Edits to an antibody Fv against a Strongyloidea globin-family protein

A lysine on one of the target's helices was the most distinctive residue of the site, its positive charge met by three acidic side chains of the starting antibody. The target was a globin family profile domain-containing protein from Strongyloidea, possibly a single domain of it. All structures were computer models, and every effect on binding was predicted from those models rather than measured.

Target sequence: MAEQEEVAKICEEYQKVADKYGLFERMFIQLFLEEEVELSVHFGLDNLKEDELRKDQRFRTHVGKFQRFLTGIMEMLSKGPDQAENIVQVLR

Starting Fv: VH: QVQLQQPGAELVMPGASVKLSCKASGYASTLHDMHWVKQRPGEGLEWIGEINMYDAYRNDNQKFKGKATLTVDKSSSTAYMQLSSLTSEDSAVYYCAREKFSIRPPSTMEYWGQGTSVTVSS VL: DIQMTQSPSSLSASLGGKVTITCKASQDIYKALAWYQHKPGKGPRLLIHYTSTLEPGIPSRFSGSGSGRDYSFSISNLEPVDIATYYCLQNSLGFTFGAGTKLELK

Structure prediction before any mutation:
């Protein structure tokens, strides 16, 4: 009950984000430059500054794939508890 | 376990179109990208493009623009590729393959169908 | 567009031997390179991703290495089941296969 209401609120807030790409672009910039710099090595992006990352096609491709993946998960969650079993299987 | 089902063969006339299917089985198959790959007899593998199974976002090899059109039906977990204006150059085996998203460096095509053999006759 | 030059186009080797296949990219691909095995009548099989990471269930006699534009793939202790065509694939920017290497046993 409370968990379902919390999930519904999260999905609703996510759906309100007008620029989902920009949200995840900022997130990956922070991860690559500050919090999880080893990820940038795996993409060959560890020598780029923020302005260069925003223009790099490899970076943009990954951000786009992440945004699409998470949007799909959020839509499955918004369809109710029957979808929770499908999501659990993906994560396992 | 992920399985990709493709029809075994298609025989088509020159100038016609054909729509090839790739049905993904297993849970949450709509969360990943589906790729298409061409192989002509005696030749190597050639990447055609990819489509996101959830929102139909495409990344196409420019060589196949106008020839190959990728679509999806996420309710049936089925990806499609339509080949138009068929010529003998289009006679080939066509594979679908699934890419699983990963937050680490670029994922690749992990699971493959058995391929559909397209023969453009006469 | 990233071009991939795979060498050699064919190989003949003895059981128990070792072979090496190379791929050269037209530009830096930052280790985003995979190796596939392809046998007639079946879909390709992913062996190695990210230059050197073996897929689950792939024997350790398969190996990969490289950086920048230059990449290598080796099979040691060759077995009859290794008869196949092998392809590299770059997945740094778009997707480009090498032309393939057909492996035969002497």
């Amino acid at each position: 009950m409370a968990e379902q209401e919390e999930v519904a609120k999260i999905c609703e807030e996510y759906q309100k984000v007008a620029d989902k790409y920009g949200l995840f672009e900022r997130m990956f910039i922070q991860l690559f430059l500050e919090e999880e710099v080893e990820l940038s090595v795996h993409f060959g992006l560890d020598n780029l500054k923020e302005d260069e990352l925003r223009k790099d096609q490899r970076f943009r491709t990954h951000v786009g794939k992440f945004q699409r993946f998470l949007t799909g998960i959020m839509e499955m969650l918004s369809k109710g508890p029957d979808q929770a079993e499908n999501i659990v299987q993906v994560l396992r | 376990q992920v399985q990709l089902q493709q029809p075994g063969a298609e025989l088509v006339m020159p100038g016609a179109s054909v729509k090839l299917s790739c049905k993904a089985s297993g849970y949450a198959s709509t969360l990943h990208d589906m790729h298409w790959v061409k192989q002509r007899p005696g030749e190597g593998l050639e990447w055609i493009g990819e489509i996101n199974m959830y929102d139909a976002y495409r990344n196409d090899n420019q060589k196949f623009k106008g020839k190959a059109t990728l679509t999806v039906d996420k309710s049936s977990s089925t990806a499609y590729m339509q080949l138009s204006s068929l010529t003998s150059e289009d006679s080939a085996v066509y594979y679908c393959a699934r890419e699983k998203f990963s937050i680490r460096p670029p994922s690749t095509m992990e699971y493959w169908g058995q391929g559909t053999s397209v023969t453009v006759s006469s | 567009d990233i071009q991939m030059t795979q060498s050699p186009s064919s190989l003949s080797a003895s059981l128990g031997g070792k072979v090496t296949i190379t791929c050269k990219a037209s530009q830096d691909i930052y280790k985003a390179l995979a190796w596939y095995q392809h046998k007639p009548g079946k879909g390709p099989r992913l062996l190695i991703h990210y230059t050197s990471t073996l897929e689950p269930g792939i024997p350790s006699r398969f190996s990969g290495s490289g950086s920048g534009r230059d990449y290598s793939f080796s099979i040691s202790n060759l077995e009859p089941v290794d008869i196949a065509t092998y392809y590299c694939l770059q997945n740094s920017l778009g997707f480009t296969f090498g032309a393939g290497t057909k492996l035969e046993l002497k």

Residues are numbered sequentially along each chain, not by an antibody convention. The lysine, target Lys65, formed salt bridges with heavy-chain Asp33, Glu50 and Glu99. On one side of it, CDR-H1 and CDR-H2 covered the target helix running through Arg68, Phe69, Gly72 and Met76. On the other, CDR-H3 and the light chain approached target His42, Phe43 and Arg58. Each variant was made from the best design so far and compared with it.

Variant 1. Heavy-chain A28V enlarged a CDR-H1 alanine that rested against target Val90. The predicted stability of the complex was essentially unchanged, and the edit was not kept. Valine reached target Met76 and Asn86 as well as Val90, but heavy-chain Tyr27 lost its own contact with Val90, so the added packing may have been offset.

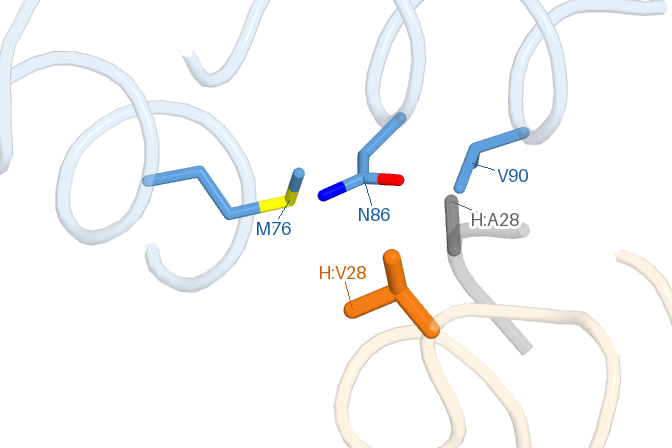
Heavy-chain A28V is shown with the old side chain in gray, the new one in orange, and target Met76, Asn86 and Val90 in blue. These views use one predicted model apiece and draw its polar contacts as dashes; a bond that most other predictions lack is treated as absent in the text.

Variant 2. Heavy-chain F101S removed a CDR-H3 ring that lay against target His62, Lys65, Phe66 and Phe69. The variant was level with the starting design by the score and was set aside. Serine only grazed target Phe69 and Val90. Heavy-chain Ile103 picked up Phe69 and light-chain Leu93 reached target Arg58, which suggested that other residues made up for the missing ring.

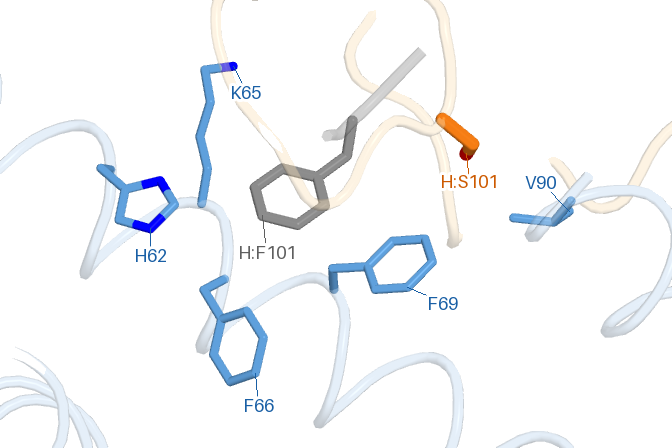
Heavy-chain F101S is shown with target His62, Lys65, Phe66, Phe69 and Val90.

Variant 3. Heavy-chain L31V shortened a CDR-H1 leucine seated in a nonpolar patch formed by target Phe69, Gly72, Ile73, Met76 and Val90. Neither a gain nor a loss was predicted, and leucine stayed. Valine gave up Ile73 and Met76 but held the other three, so filling the whole patch appeared unnecessary at this stage.

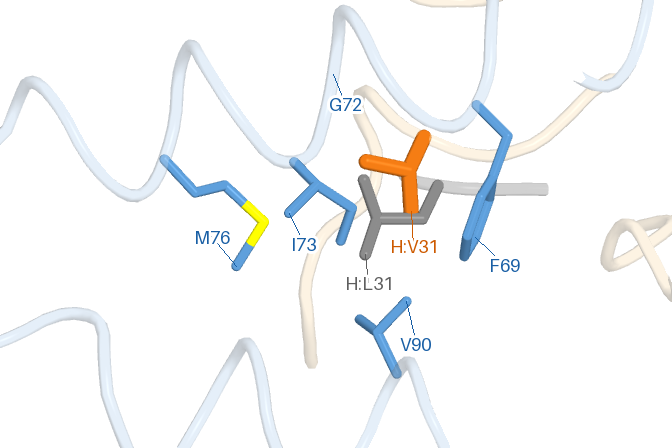
Heavy-chain L31V is shown with target Phe69, Gly72, Ile73, Met76 and Val90.

Variant 4. Heavy-chain I103Q put a polar amide in place of a CDR-H3 isoleucine that brushed target Phe28, Leu39, Phe43 and His62. The edit was predicted to be neutral and was dropped. Glutamine sat just as loosely, near target Phe28, Leu39, His62 and Phe66. Probably neither side chain engaged this largely hydrophobic surface closely enough to matter.

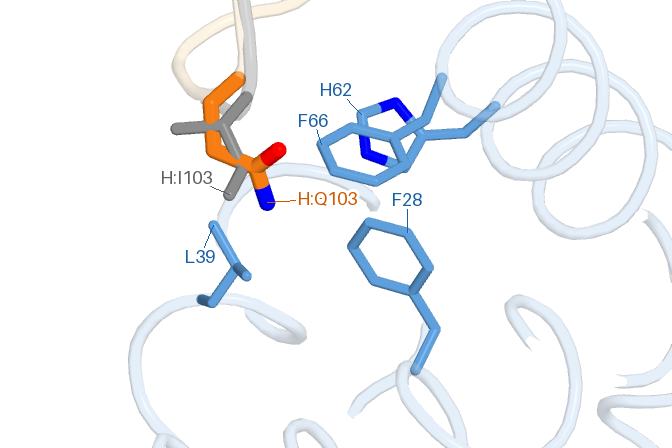
Heavy-chain I103Q is shown with target Phe28, Leu39, His62 and Phe66.

Variant 5. Heavy-chain R104Q removed the charge from a CDR-H3 arginine in slight contact with target Leu39 and His42. The score did not separate the variant from the starting design, which was retained. Glutamine made no lasting contact, while heavy-chain Lys100 reached target Arg92. The arginine had apparently contributed little in this design.

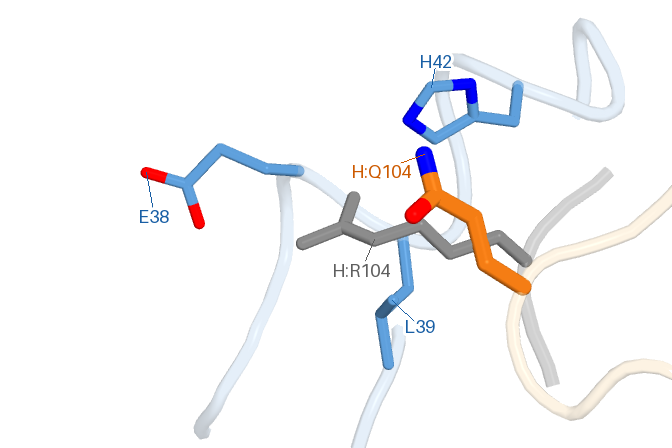
Heavy-chain R104Q is shown with target Glu38, Leu39 and His42.

Variant 6. Heavy-chain Y57F deleted the hydroxyl of a CDR-H2 tyrosine lying against target Arg68. No appreciable change was predicted, so tyrosine remained. Phenylalanine kept the same contact. An aromatic face is a good partner for an arginine side chain, and the hydroxyl seemed to add little to it.

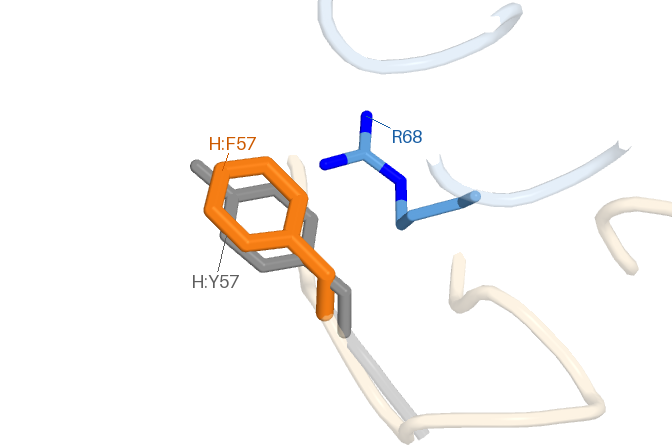
Heavy-chain Y57F is shown with target Arg68.

Variant 7. Heavy-chain L31H introduced a polar ring where leucine touched target Phe69, Gly72, Ile73, Met76 and Val90. The result was a tie by the score, and the edit was not adopted. Histidine retained only Gly72. The contacts did not explain why giving up so much nonpolar packing carried no evident cost.

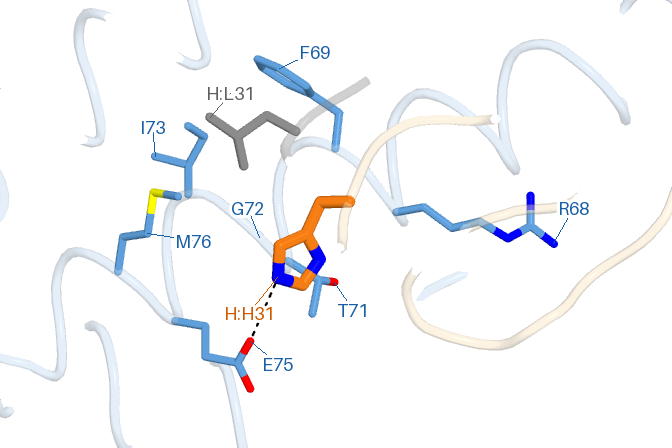
Heavy-chain L31H is shown with target Arg68, Phe69, Thr71, Gly72, Ile73, Glu75 and Met76.

Variant 8. Heavy-chain Y27D placed a small acid where a CDR-H1 tyrosine met target Gln89 and Val90. It was predicted neither to stabilize nor to destabilize the complex and was left out. Aspartate touched Gln89 alone. The tyrosine's contact with Val90 had also vanished in several neutral variants, so it was probably a marginal one.

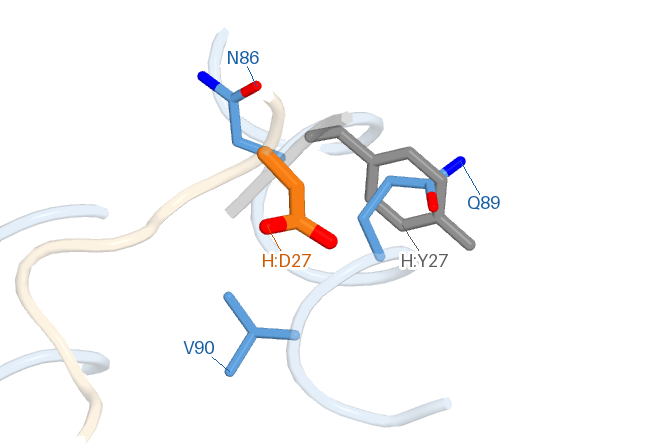
Heavy-chain Y27D is shown with target Asn86, Gln89 and Val90.

Variant 9. Heavy-chain T30I replaced a CDR-H1 threonine that had no persistent contact with the target. The edit was predicted to stabilize the complex, and this variant became the best design so far. Isoleucine packed against target Met76, and heavy-chain Tyr27 gained target Asn86. Exchanging a hydroxyl for a longer hydrocarbon branch likely let an idle position bury part of the nonpolar methionine.

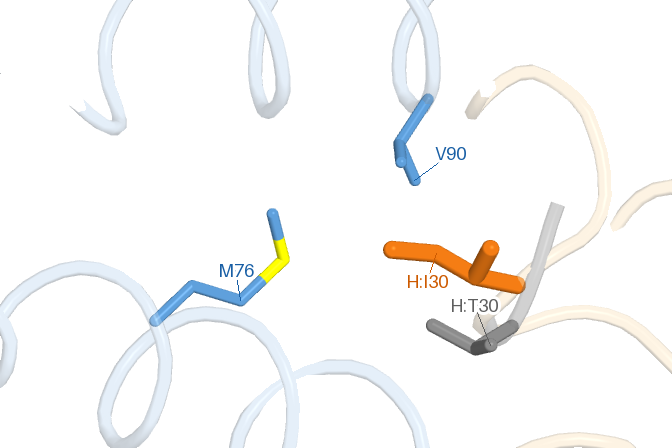
Heavy-chain T30I is shown with target Met76 and Val90.

Variant 10. Heavy-chain F101M substituted a flexible chain for the ring that contacted target His62, Lys65, Phe66 and Phe69. This was a predicted loss, and the T30I design stood. Methionine kept all but His62, while heavy-chain Tyr27 moved from target Gln89 to Met76 and a hydrogen bond with Gln83. A flat ring may have fitted the aromatic cluster better. However, serine had been tolerated in the starting design, so the cost may have depended on how the surrounding loops settled.

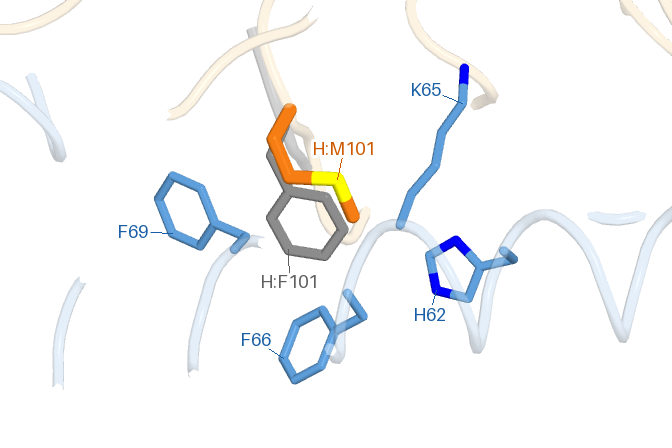
Heavy-chain F101M is shown with target His62, Lys65, Phe66 and Phe69.

Variant 11. Heavy-chain Y27L put an aliphatic side chain in place of the tyrosine, which now lay against target Asn86 and Gln89. The variant matched the best design so far by the score without displacing it. Leucine kept Asn86 only. Together with the aspartate result, this suggested that the position was permissive while it faced these polar residues.

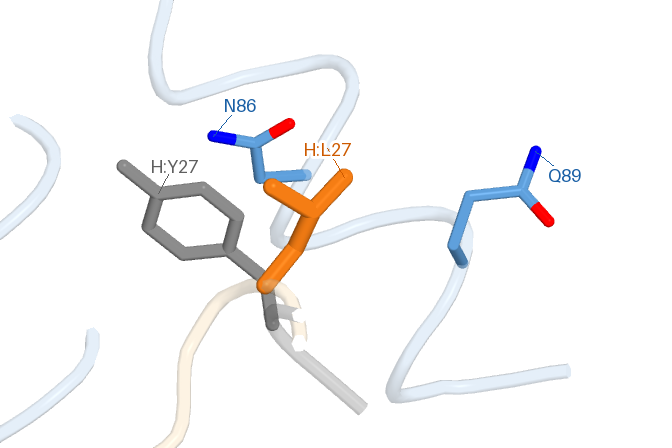
Heavy-chain Y27L is shown with target Asn86 and Gln89.

Variant 12. Heavy-chain F101R brought a positive charge to the position where phenylalanine touched target His62, Lys65, Phe66 and Phe69. The edit was predicted to destabilize the complex and was rejected. Arginine still packed against Lys65 and Phe69, but its charge lay close to those of target Lys65 and Arg68, and heavy-chain Asp55 lost Arg68. Repulsion on this basic stretch of helix plausibly added to the cost of a poorer fit.

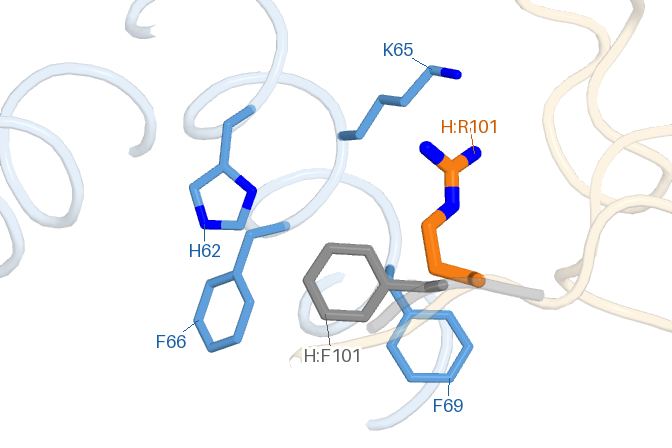
Heavy-chain F101R is shown with target His62, Lys65, Phe66 and Phe69.

Variant 13. Heavy-chain I103F enlarged the CDR-H3 isoleucine, which by now rested on target Phe28 and Phe66. The variant was superior by the score, and the edit was carried forward with T30I. Phenylalanine kept both contacts, added target Leu39 and formed a backbone hydrogen bond with target His62. Heavy-chain Arg104 and light-chain Tyr30 also gained contact with target Phe43, and heavy-chain Lys100 with target Leu91. The ring probably filled a hydrophobic recess that isoleucine and glutamine had occupied less fully, helping to seat the loop.

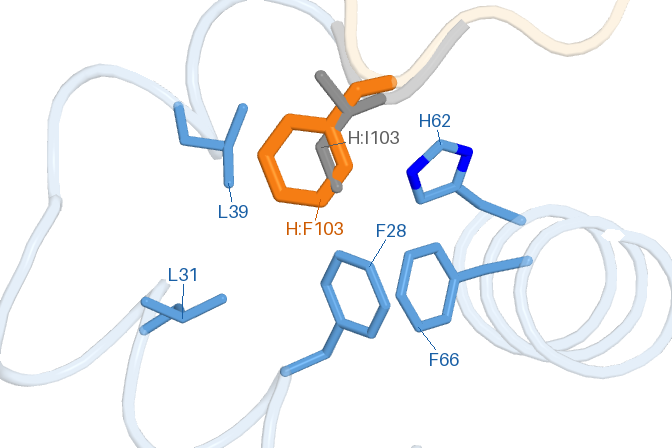
Heavy-chain I103F is shown with target Phe28, Leu31, Leu39, His62 and Phe66.

Variant 14. Light-chain Y50N exchanged a CDR-L2 tyrosine lying against target His42 for a small amide. A loss was predicted, and tyrosine was kept. Asparagine made no stable contact. In addition, heavy-chain Arg104 left His42, heavy-chain Lys100 left target Leu91, and heavy-chain Phe103 lost its backbone hydrogen bond. The tyrosine therefore seemed both to cover the histidine and to support the placement of CDR-H3.

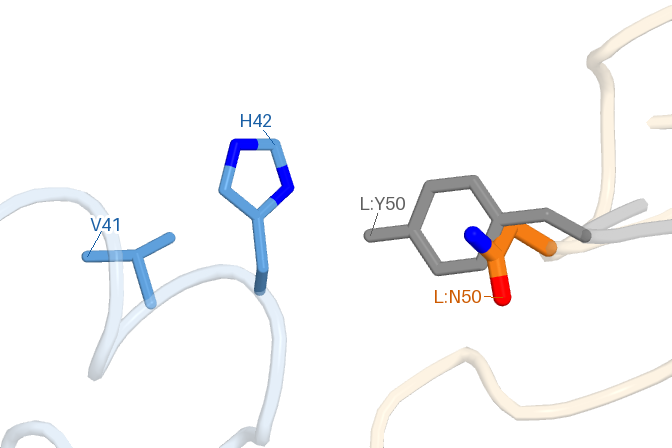
Light-chain Y50N is shown with target Val41 and His42.

Variant 15. Light-chain F95Y added a hydroxyl to a CDR-L3 phenylalanine that did not regularly touch the target. The predicted effect was negligible, and the edit was not retained. Tyrosine hydrogen-bonded to target Lys65, and heavy-chain His32 gained target Phe69 and a hydrogen bond to the backbone of target Val90. With three acidic partners already around the lysine, another polar one may have offered little.

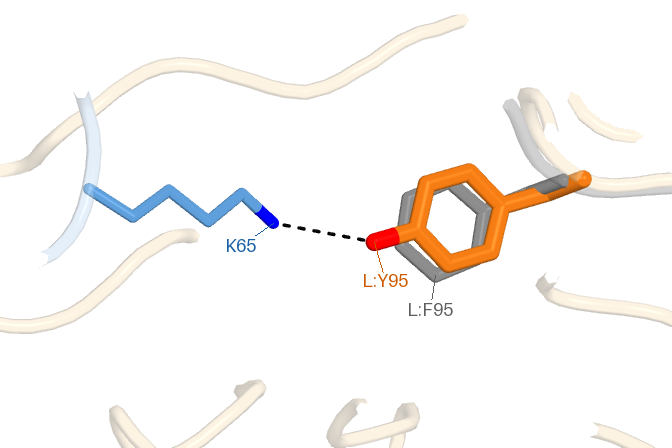
Light-chain F95Y is shown with target Lys65.

Variant 16. Heavy-chain H32Y placed a larger ring where a CDR-H1 histidine touched target Val90. This gave a predicted gain, and the edit joined T30I and I103F in the best design so far. Tyrosine still contacted only Val90, but heavy-chain Tyr27 now hydrogen-bonded to target Glu75 and packed against target Lys79. The benefit may have come from better coverage of the valine or from a resettling of CDR-H1, and the contacts could not distinguish the two.

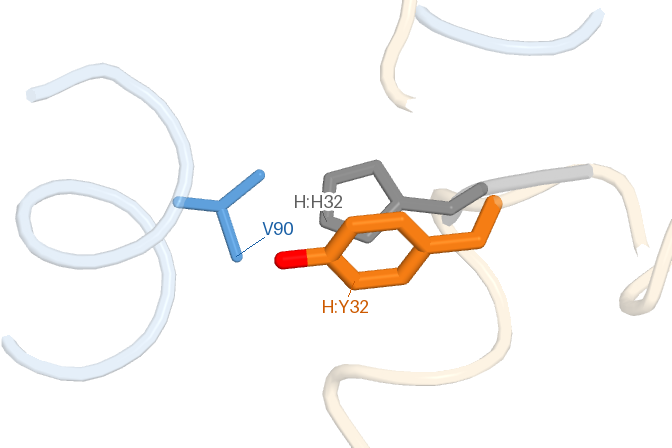
Heavy-chain H32Y is shown with target Val90.

Variant 17. Heavy-chain F101L offered a branched hydrophobic side chain in place of the ring against target His62, Lys65, Phe66 and Phe69. The predicted loss was large, and phenylalanine stayed. Leucine held only Lys65 and Phe69. Heavy-chain Pro105 moved onto target Phe43 and His62, while heavy-chain Tyr27 lost target Glu75 and Lys79 and heavy-chain Tyr54 lost target Thr71. Changes across all three heavy-chain loops suggested that the improved design had come to rely on this ring for its overall fit, as the starting design apparently had not.

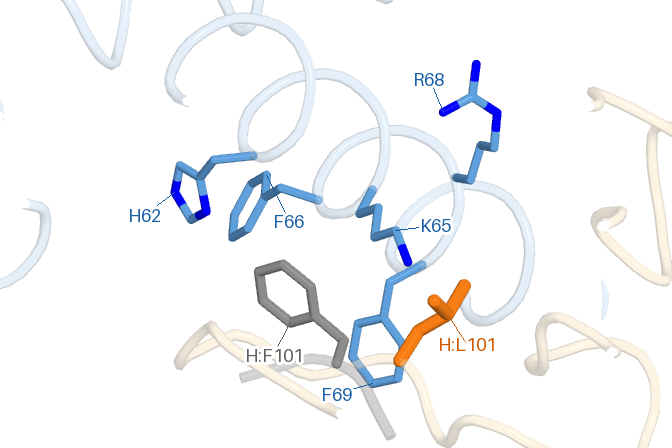
Heavy-chain F101L is shown with target His62, Lys65, Phe66, Arg68 and Phe69.

Variant 18. Heavy-chain L31Y put a bulky aromatic residue in place of the leucine among target Phe69, Gly72, Ile73, Met76 and Val90. The variant was inferior by the score and was discarded. Tyrosine touched only Gly72 and Met76, heavy-chain Ile30 lost Gly72, and heavy-chain Tyr27 lost target Glu75 and Lys79. Since valine and histidine had shed contacts without penalty in the starting design, the likelier cause was that tyrosine was too large and displaced its neighbours.

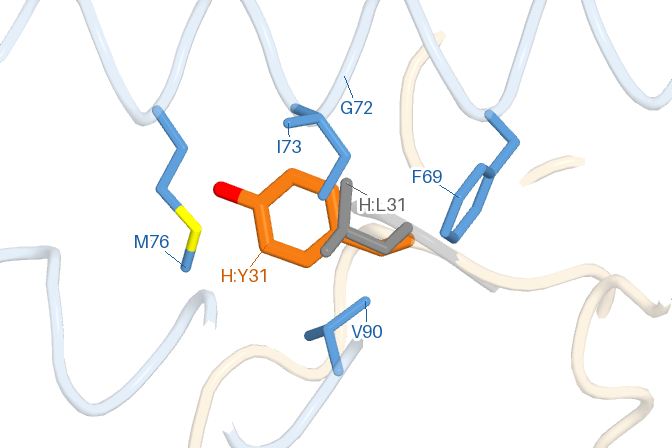
Heavy-chain L31Y is shown with target Phe69, Gly72, Ile73, Met76 and Val90.

The best design overall was variant 16, carrying heavy-chain T30I, H32Y and I103F. It represented a large predicted gain over the start, and its interface was modelled with confidence.

Final Fv: VH: QVQLQQPGAELVMPGASVKLSCKASGYASILYDMHWVKQRPGEGLEWIGEINMYDAYRNDNQKFKGKATLTVDKSSSTAYMQLSSLTSEDSAVYYCAREKFSFRPPSTMEYWGQGTSVTVSS VL: DIQMTQSPSSLSASLGGKVTITCKASQDIYKALAWYQHKPGKGPRLLIHYTSTLEPGIPSRFSGSGSGRDYSFSISNLEPVDIATYYCLQNSLGFTFGAGTKLELK

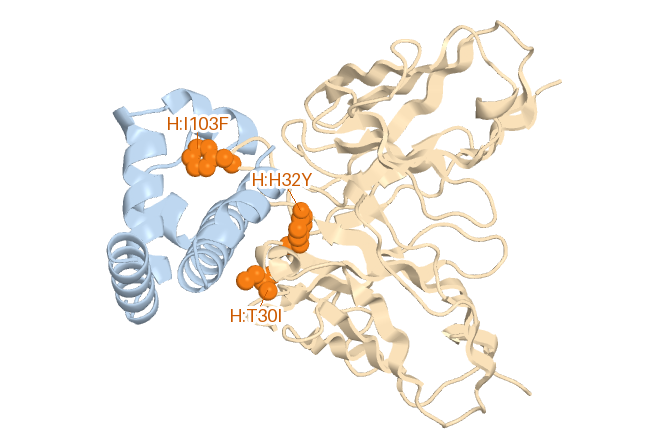
The whole final complex is shown with the target in pale blue, the binder in pale orange, and the side chains that differ from the start as orange spheres.

The predictions favored a binder that covered two hydrophobic areas of the target, on either side of Lys65. The area lined by target Phe28, Leu39, His62, Phe66 and Phe69 was best served by phenylalanines at heavy-chain positions 101 and 103. The area around target Gly72, Met76 and Val90 suited isoleucine at heavy-chain position 30, a moderately sized residue such as leucine at 31, and tyrosine at 32. Target His42 was better matched by tyrosine than by asparagine at light-chain position 50. The acids at heavy-chain positions 33, 50 and 99 still paired with Lys65 in the final model, although no edit tested their contribution, and either aromatic residue tried at heavy-chain position 57 served against target Arg68.

The predictions argued against a positive charge beside target Lys65 and Arg68, methionine or leucine at heavy-chain position 101, and a side chain as bulky as tyrosine at heavy-chain position 31. An extra hydrogen bond to Lys65 brought no predicted benefit. Tolerance seen in the starting design was an uncertain guide to later ones, and the predicted gains all came from larger, more hydrophobic side chains placed against nonpolar target surface that had been only partly covered.